The binder, a nanobody, covers a surface formed by two helices and the neighboring N-terminal strand of a damage-inducible protein from the PVC group. This patch mixes hydrophobic side chains with charged ones and exposed backbone.

Target sequence: MVVETSRFGKDLERQLRRGRDPRRFAAVMRLLVARQTLPAALRDHALTGPWSGCRDCHVEPDWILIYEVTPTELILHRTGTHSDLF

Starting nanobody: QVQLVESGGGLVQPGGSLRLSCAASGSVPGLNLMGWYRQAPGEQRESVASMWGGVPMAYADSVKGRFTISRDNAKNTVALQMNSLKPEDTAVYYCHAEDFDRRRVTDYWGQGTQVTVSS

Backbone model:
């Protein structure tokens, strides 16, 4: 099950207002749900520190998705540029 | 099993307005992607508008500024407000939803509702 934080919704709106292509986001979501092998271009990797337990992948080079995988859920925490999130 | 039921279609004069509504029923807690497609006779089905959660994601270029997708706070209900309707908007309009669950995406389609824009 894919769930989003309320902050994620605001983050996504901001990226769309900036002219980001929503089809790229939908494509990444389909890949994440499948969880077979992520393309190298997504640069998927684990985060540490405040985001320990979460992962970072790139919808575009400077469009990051911070997400978490639990046994039952795929949790969308944040999305945005490196400057937005770090 | 999820069922999608559309309402609000009909006959309207050019320049008029219609509001389509789609209610999802069944035991699915939330549908991640919801939206509307349309198909005119002899044409391919095309995406009209889509939402991810409560965020409008996309509109077809031909409807931008005239159509507004929204989602009821009661969830699992999506609406399409269609203003300034043109004869070119005549089509069967389909509600579409996708449930992103674990390792698969399951999609659902409504039966369709006819919208006719004619004098």
């Amino acid at each position: 099950m894919v769930v989003e934080t309320s902050r994620f919704g605001k983050d996504l709106e901001r990226q769309l207002r900036r002219g980001r292509d929503p089809r790229r986001f939908a494509a990444v979501m389909r890949l994440l749900v499948a969880r077979q092998t992520l393309p190298a271009a997504l640069r998927d990797h684990a985060l540490t520190g405040p985001w320990s337990g979460c992962r970072d992948c790139h919808v575009e080079p400077d469009w990051i998705l911070i997400y978490e995988v639990t046994p039952t859920e795929l949790i969308l925490h944040r999305t945005g540029t490196h400057s937005d999130l770090f | 099993q999820v069922q999608l039921v559309e309402s609000g279609g009909g006959l309207v004069q050019p320049g008029g307005s219609l509001r389509l509504s789609c209610a999802a029923s069944g035991s699915v807690p939330g549908l991640n992607l919801m939206g509307w497609y349309r198909q005119a006779p002899g044409e391919q089905r095309e995406s009209v508008a889509s939402m991810w959660g409560g965020v409008p994601m996309a509109y077809a270029d031909s409807v931008k500024g005239r159509f507004t997708i929204s989602r009821d706070n009661a969830k699992n209900t999506v609406a399409l407000q269609m203003n300034s309707l043109k004869p070119e908007d005549t089509a069967v309009y389909y509600c579409h939803a996708e449930d992103f669950d674990r390792r698969r995406v399951t999609d659902y389609w409504g039966q369709g509702t006819q919208v006719t824009v004619s004098s």

All structures and binding effects here are computed, not measured, and may be mistaken. Numbering is sequential along each chain, without an antibody scheme, and residues belong to the binder unless marked as the target's.

## Round 1

Together, V55L, F100R, R103N and V105Q sharply decrease predicted affinity. In the starting design, V55 in CDR2 rests on target G9, L12 and E13, while F100 in CDR3 nestles against target V2, M29, R30 and V33. The variant cannot be placed reliably, but arginine plausibly suits that partly hydrophobic, already positive spot poorly.

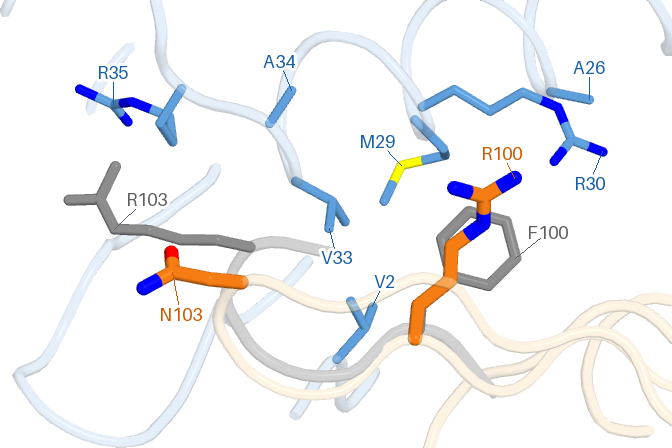
F100R and R103N overlaid on the earlier pose near target M29, R30, V33 and R35, with old side chains gray, new ones orange and target residues blue. Only one of the repeated predictions is pictured each time, with dashes for its possible hydrogen bonds; the description keeps to bonds found in a majority of the models.

## Round 2

The modelled effect of P56T, F100L, R102F and R103N is detrimental. L100 keeps target M29 and V33 but loses target V2 and R30, and neither it nor N32 hydrogen-bonds to the target's V2 backbone any longer. A new bond from N103 to target R35 apparently cannot compensate.

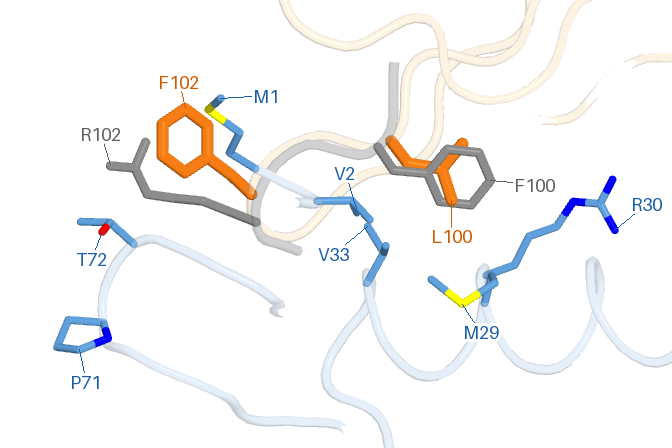
F100L and R102F beside target M1, V2, M29, R30 and V33.

## Round 3

N32T with W52N seems to diminish predicted affinity greatly, leaving no dependable pose. N32 in CDR1 originally bonds to the target's V2 backbone, while W52 bonds to target E4 and covers target L12, F25 and M29. A small, polar asparagine probably cannot cover that hydrophobic floor.

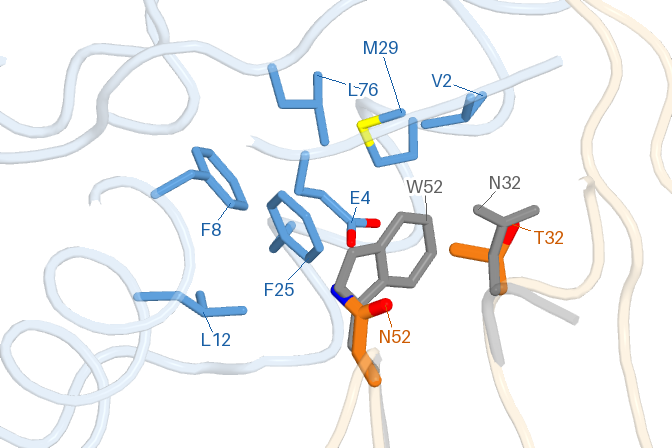
W52N and N32T overlaid on the earlier pose near target V2, E4, L12, F25 and M29.

## Round 4

As a result of L33V and R103H, computed affinity falls steeply, and placement becomes uncertain. L33 only grazes target R30, as R103 does target V33, A34 and R35, so the contacts do not explain the loss.

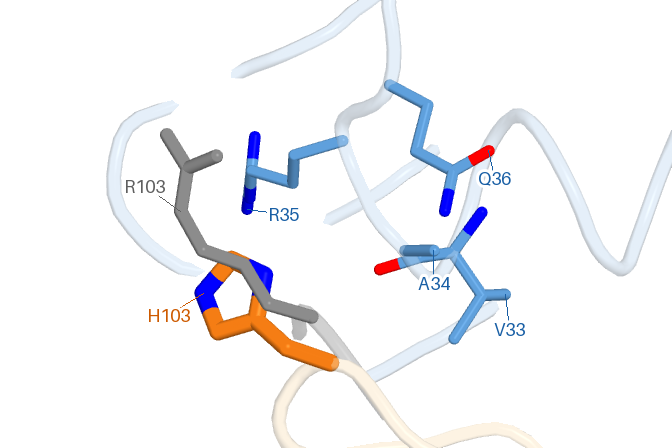
R103H beside target V33, A34 and R35.

## Round 5

Judged against the working design, the variant with P29W, F100N, R102N and R103L has a looser predicted hold. W29 gains contact with target M1, but N100 retains only target V33, and N32 loses its bond to target V2. Giving up the ring at 100 may outweigh the gain.

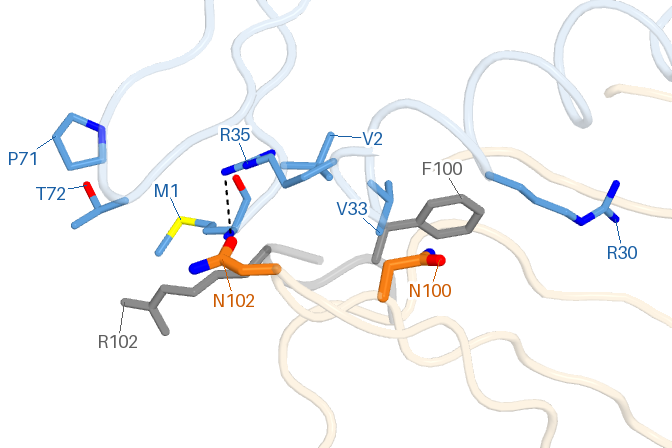
F100N and R102N beside target M1, V2, R30 and V33.

## Round 6

The replacements V28I, P29S, M57L and A58N leave expected affinity about the same and are not kept. M57 lies against target L16, P22 and F25, whereas L57 keeps only target P22, suggesting that methionine's wider reach is dispensable.

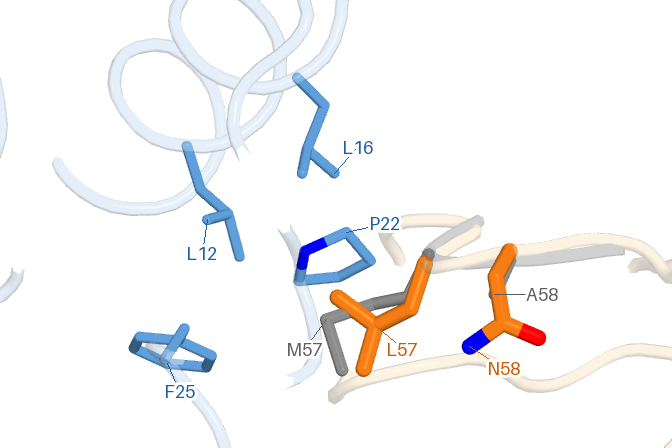
M57L and A58N beside target L16, P22 and F25.

## Round 7

The predicted effect of M57R, F100R, D101L and R103Q is strongly detrimental. No trustworthy pose emerges. Likely causes include putting charge into the hydrophobic contacts of M57 and F100, and removing D101, which hydrogen-bonds to the target's M1 backbone.

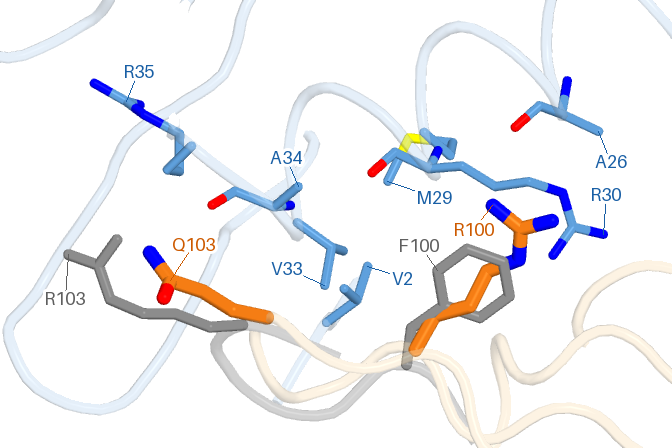
F100R and R103Q overlaid on the earlier pose near target M29, R30, V33 and R35.

## Round 8

F100L with R102M appears to diminish modelled affinity. Of the phenylalanine's partners, L100 keeps just target V33, and N32 now touches target V2 without bonding to it. M102 sheds only glancing contacts, making position 100 the likelier cause.

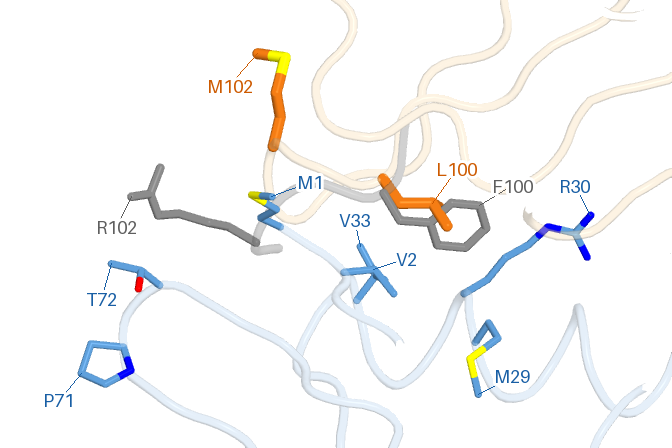
F100L and R102M beside target V2, M29, R30 and V33.

## Round 9

With R102Y and R104Y, predicted affinity roughly holds, and the working design stays unchanged. Like the arginines, both tyrosines skim target V33, and Y102 also brushes target M1. These rim positions seem tolerant.

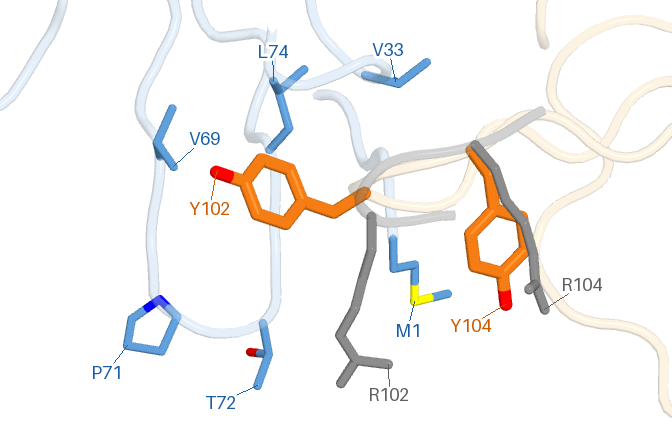
R102Y and R104Y near target M1, V33, P71 and T72.

## Round 10

Compared with the working design, the V55T and F100L variant has a looser computed hold. T55 keeps target L12 and E13 but loses target G9. L100 slips off target M29 and R30, and the bonds from positions 32 and 100 to target V2 disappear. Leucine again looks a poor substitute, though it is not tested alone.

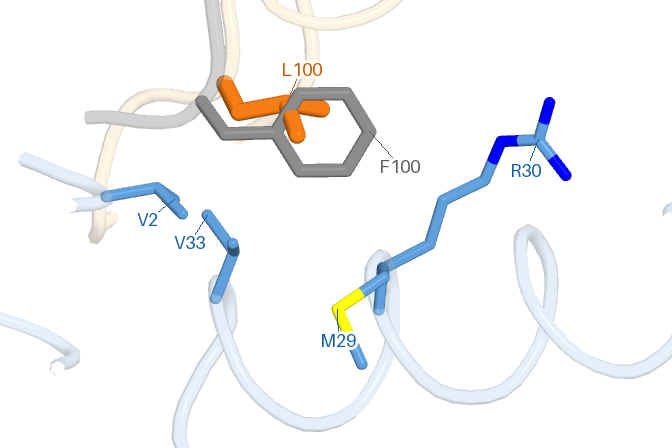
F100L beside target V2, M29, R30 and V33.

## Round 11

N32Q and E98L greatly decrease expected affinity, and the pose is unresolved. Leucine cannot reproduce the salt bridge between E98 and target R30, and the longer glutamine may miss the bond that N32 makes to target V2.

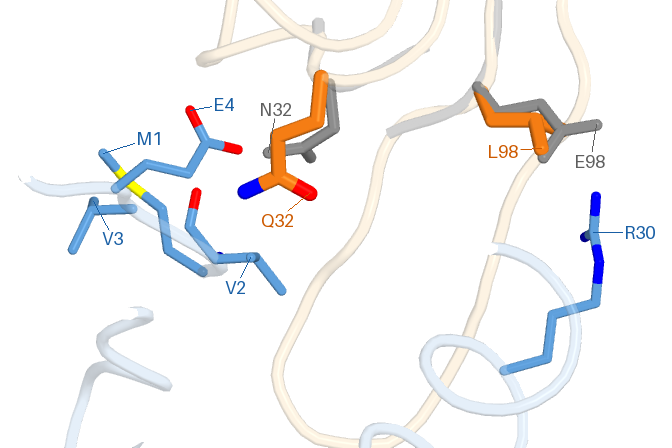
N32Q and E98L overlaid on the earlier pose near target V2, E4 and R30.

## Round 12

The predicted effect of G53S and V105S is favorable. G53 merely brushes target E4, whereas S53 hydrogen-bonds to it. N32 switches its bond from target V2 to target E4, and F100 stops packing against target V2. S105, like the valine, only skims target R30 and V33, so supplying donors to the target's carboxylate is the likelier benefit. Both replacements enter the working design.

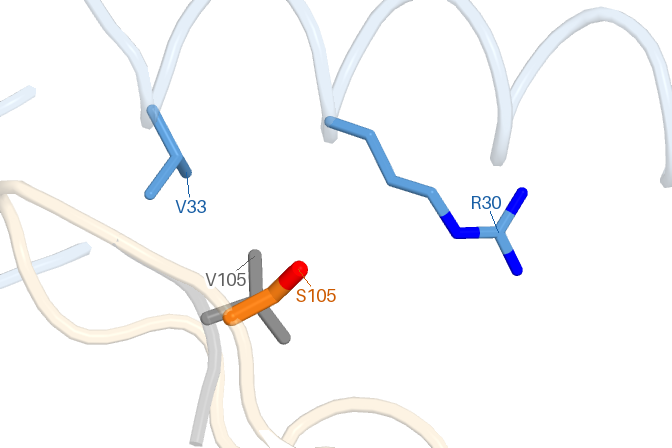
V105S beside target R30 and V33.

## Round 13

S53R with R102H seems to diminish computed affinity severely, with no reliable placement. In the working design, S53 bonds to target E4, and R102, though near the like charge of target R35, bonds to the backbone of target T70 and P71. Arginine at 53 may be too bulky despite its complementary charge, and losing the R102 contacts could contribute.

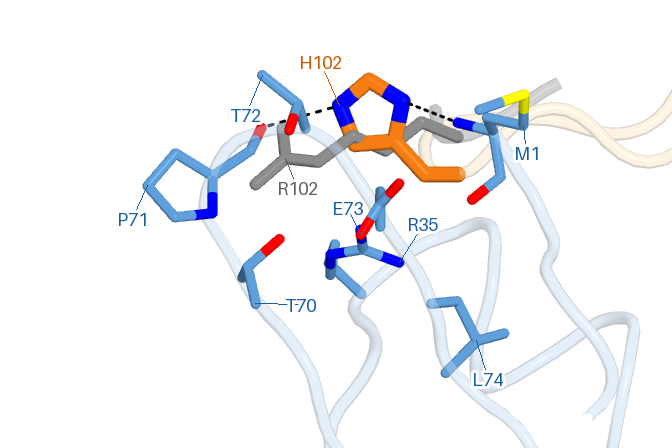
R102H near target R35, T70, P71 and T72.

## Round 14

As a result of P56V and M57L, predicted affinity increases, and both are carried forward. V56 grazes target L16 just as proline does, while L57 keeps target P22 and loses target L16. These contacts do not explain the gain. M57L also belongs to the neutral set in round 6, so a backbone adjustment from removing proline is one possibility.

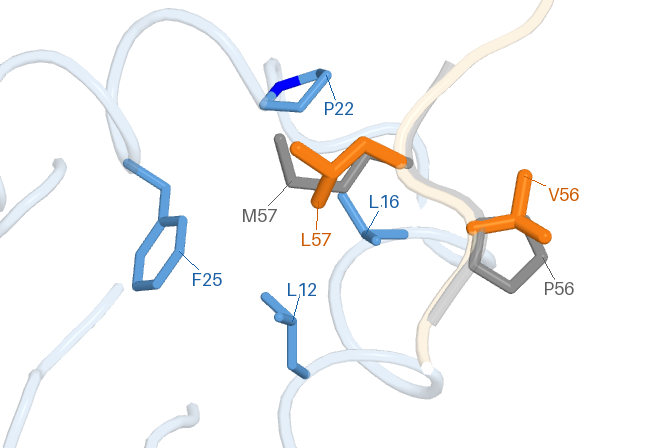
M57L and P56V beside target L16, P22 and F25.

## Round 15

Against the working design, the variant with N32D, S53D, E98D and S105R has a far looser modelled hold. Its pose is uncertain, but aspartates at 32 and 53 would put negative charge where donors had engaged target E4. The shorter D98 may also strain the salt bridge to target R30.

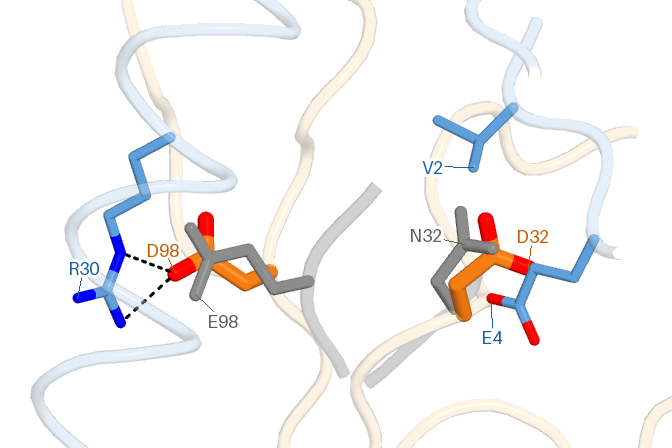
N32D and E98D beside target V2, E4 and R30.

## Round 16

Together, N32K, W52F, E98T and R102D increase predicted affinity. K32 turns the hydrogen bond with target E4 into a salt bridge and also bonds to the target's V2 backbone. F52 gives up tryptophan's bond to target E4 but keeps target L12, F25 and M29 and adds target L76. T98 hydrogen-bonds to target R30 in place of the salt bridge, and D102 stays peripheral.

Elsewhere, D101 gains a bond to the target's V2 backbone, the S105 backbone bonds to target R30, and R103 settles against target R35. The new charge pairing plausibly helps, although no replacement can be credited alone. All four join the working design.

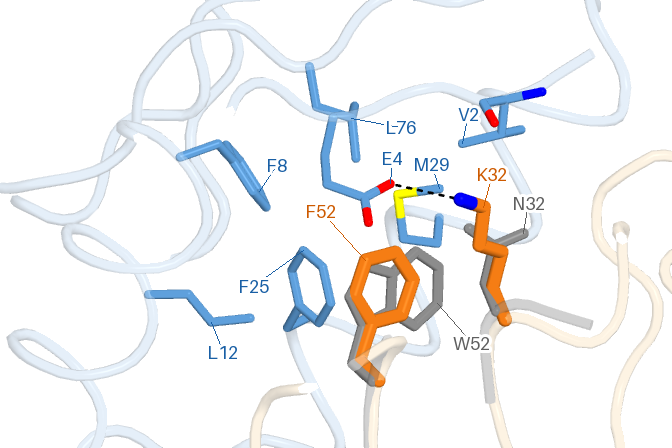
W52F and N32K beside target V2, E4, L12, F25, M29 and L76.

## Round 17

The computed effect of A58P and R103I is strongly detrimental, leaving no credible pose. A58 only brushes target P22, but proline could distort the binder's strand there. Isoleucine may also forfeit the packing that R103 makes against target R35 despite their like charges.

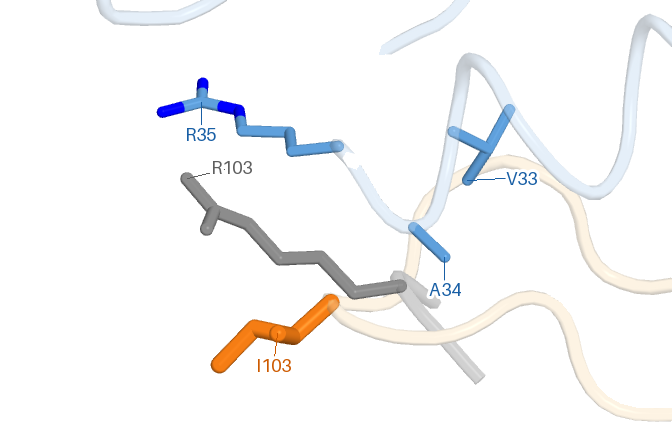
R103I beside target V33, A34 and R35.

## What the predictions favor

The best design comes from round 16 and is predicted to bind far better than the start, with a confidently modelled interface. It carries N32K, W52F, G53S, P56V, M57L, E98T, R102D and V105S.

Final nanobody: QVQLVESGGGLVQPGGSLRLSCAASGSVPGLKLMGWYRQAPGEQRESVASMFSGVVLAYADSVKGRFTISRDNAKNTVALQMNSLKPEDTAVYYCHATDFDDRRSTDYWGQGTQVTVSS

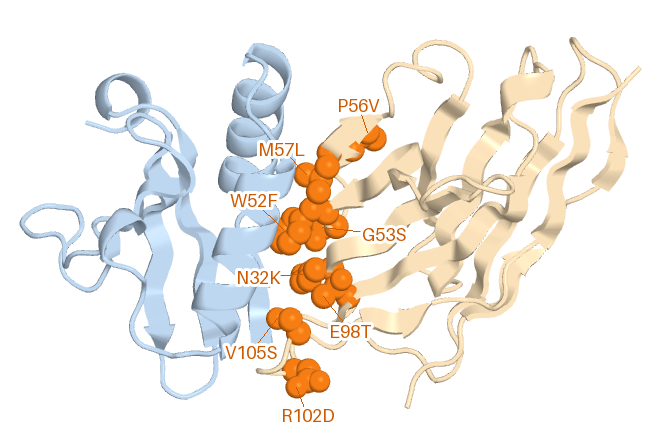
The final complex, with the target pale blue, the binder pale orange and side chains that differ from the start as orange spheres.

The predictions favor aromatic rings over the hydrophobic center: F52 on target L12, F25, M29 and L76, and F100 on target M29, R30 and V33. Nonpolar V55 and L57 extend that cover. Around it, they favor a positive charge at 32 and a small donor at 53 for target E4, and D101 along the target's N-terminal backbone. Target R30 takes polar partners, namely T98, the S105 backbone and a salt bridge from D107.

Because every round combines replacements, the cautions are inferences. The predictions argue against losing either ring, placing acids beside target E4, adding bulk at 53 or putting proline at 58. Every variant lacking R103 also fares worse, so it is safer kept, while 102 and 104 appear to offer more room for change.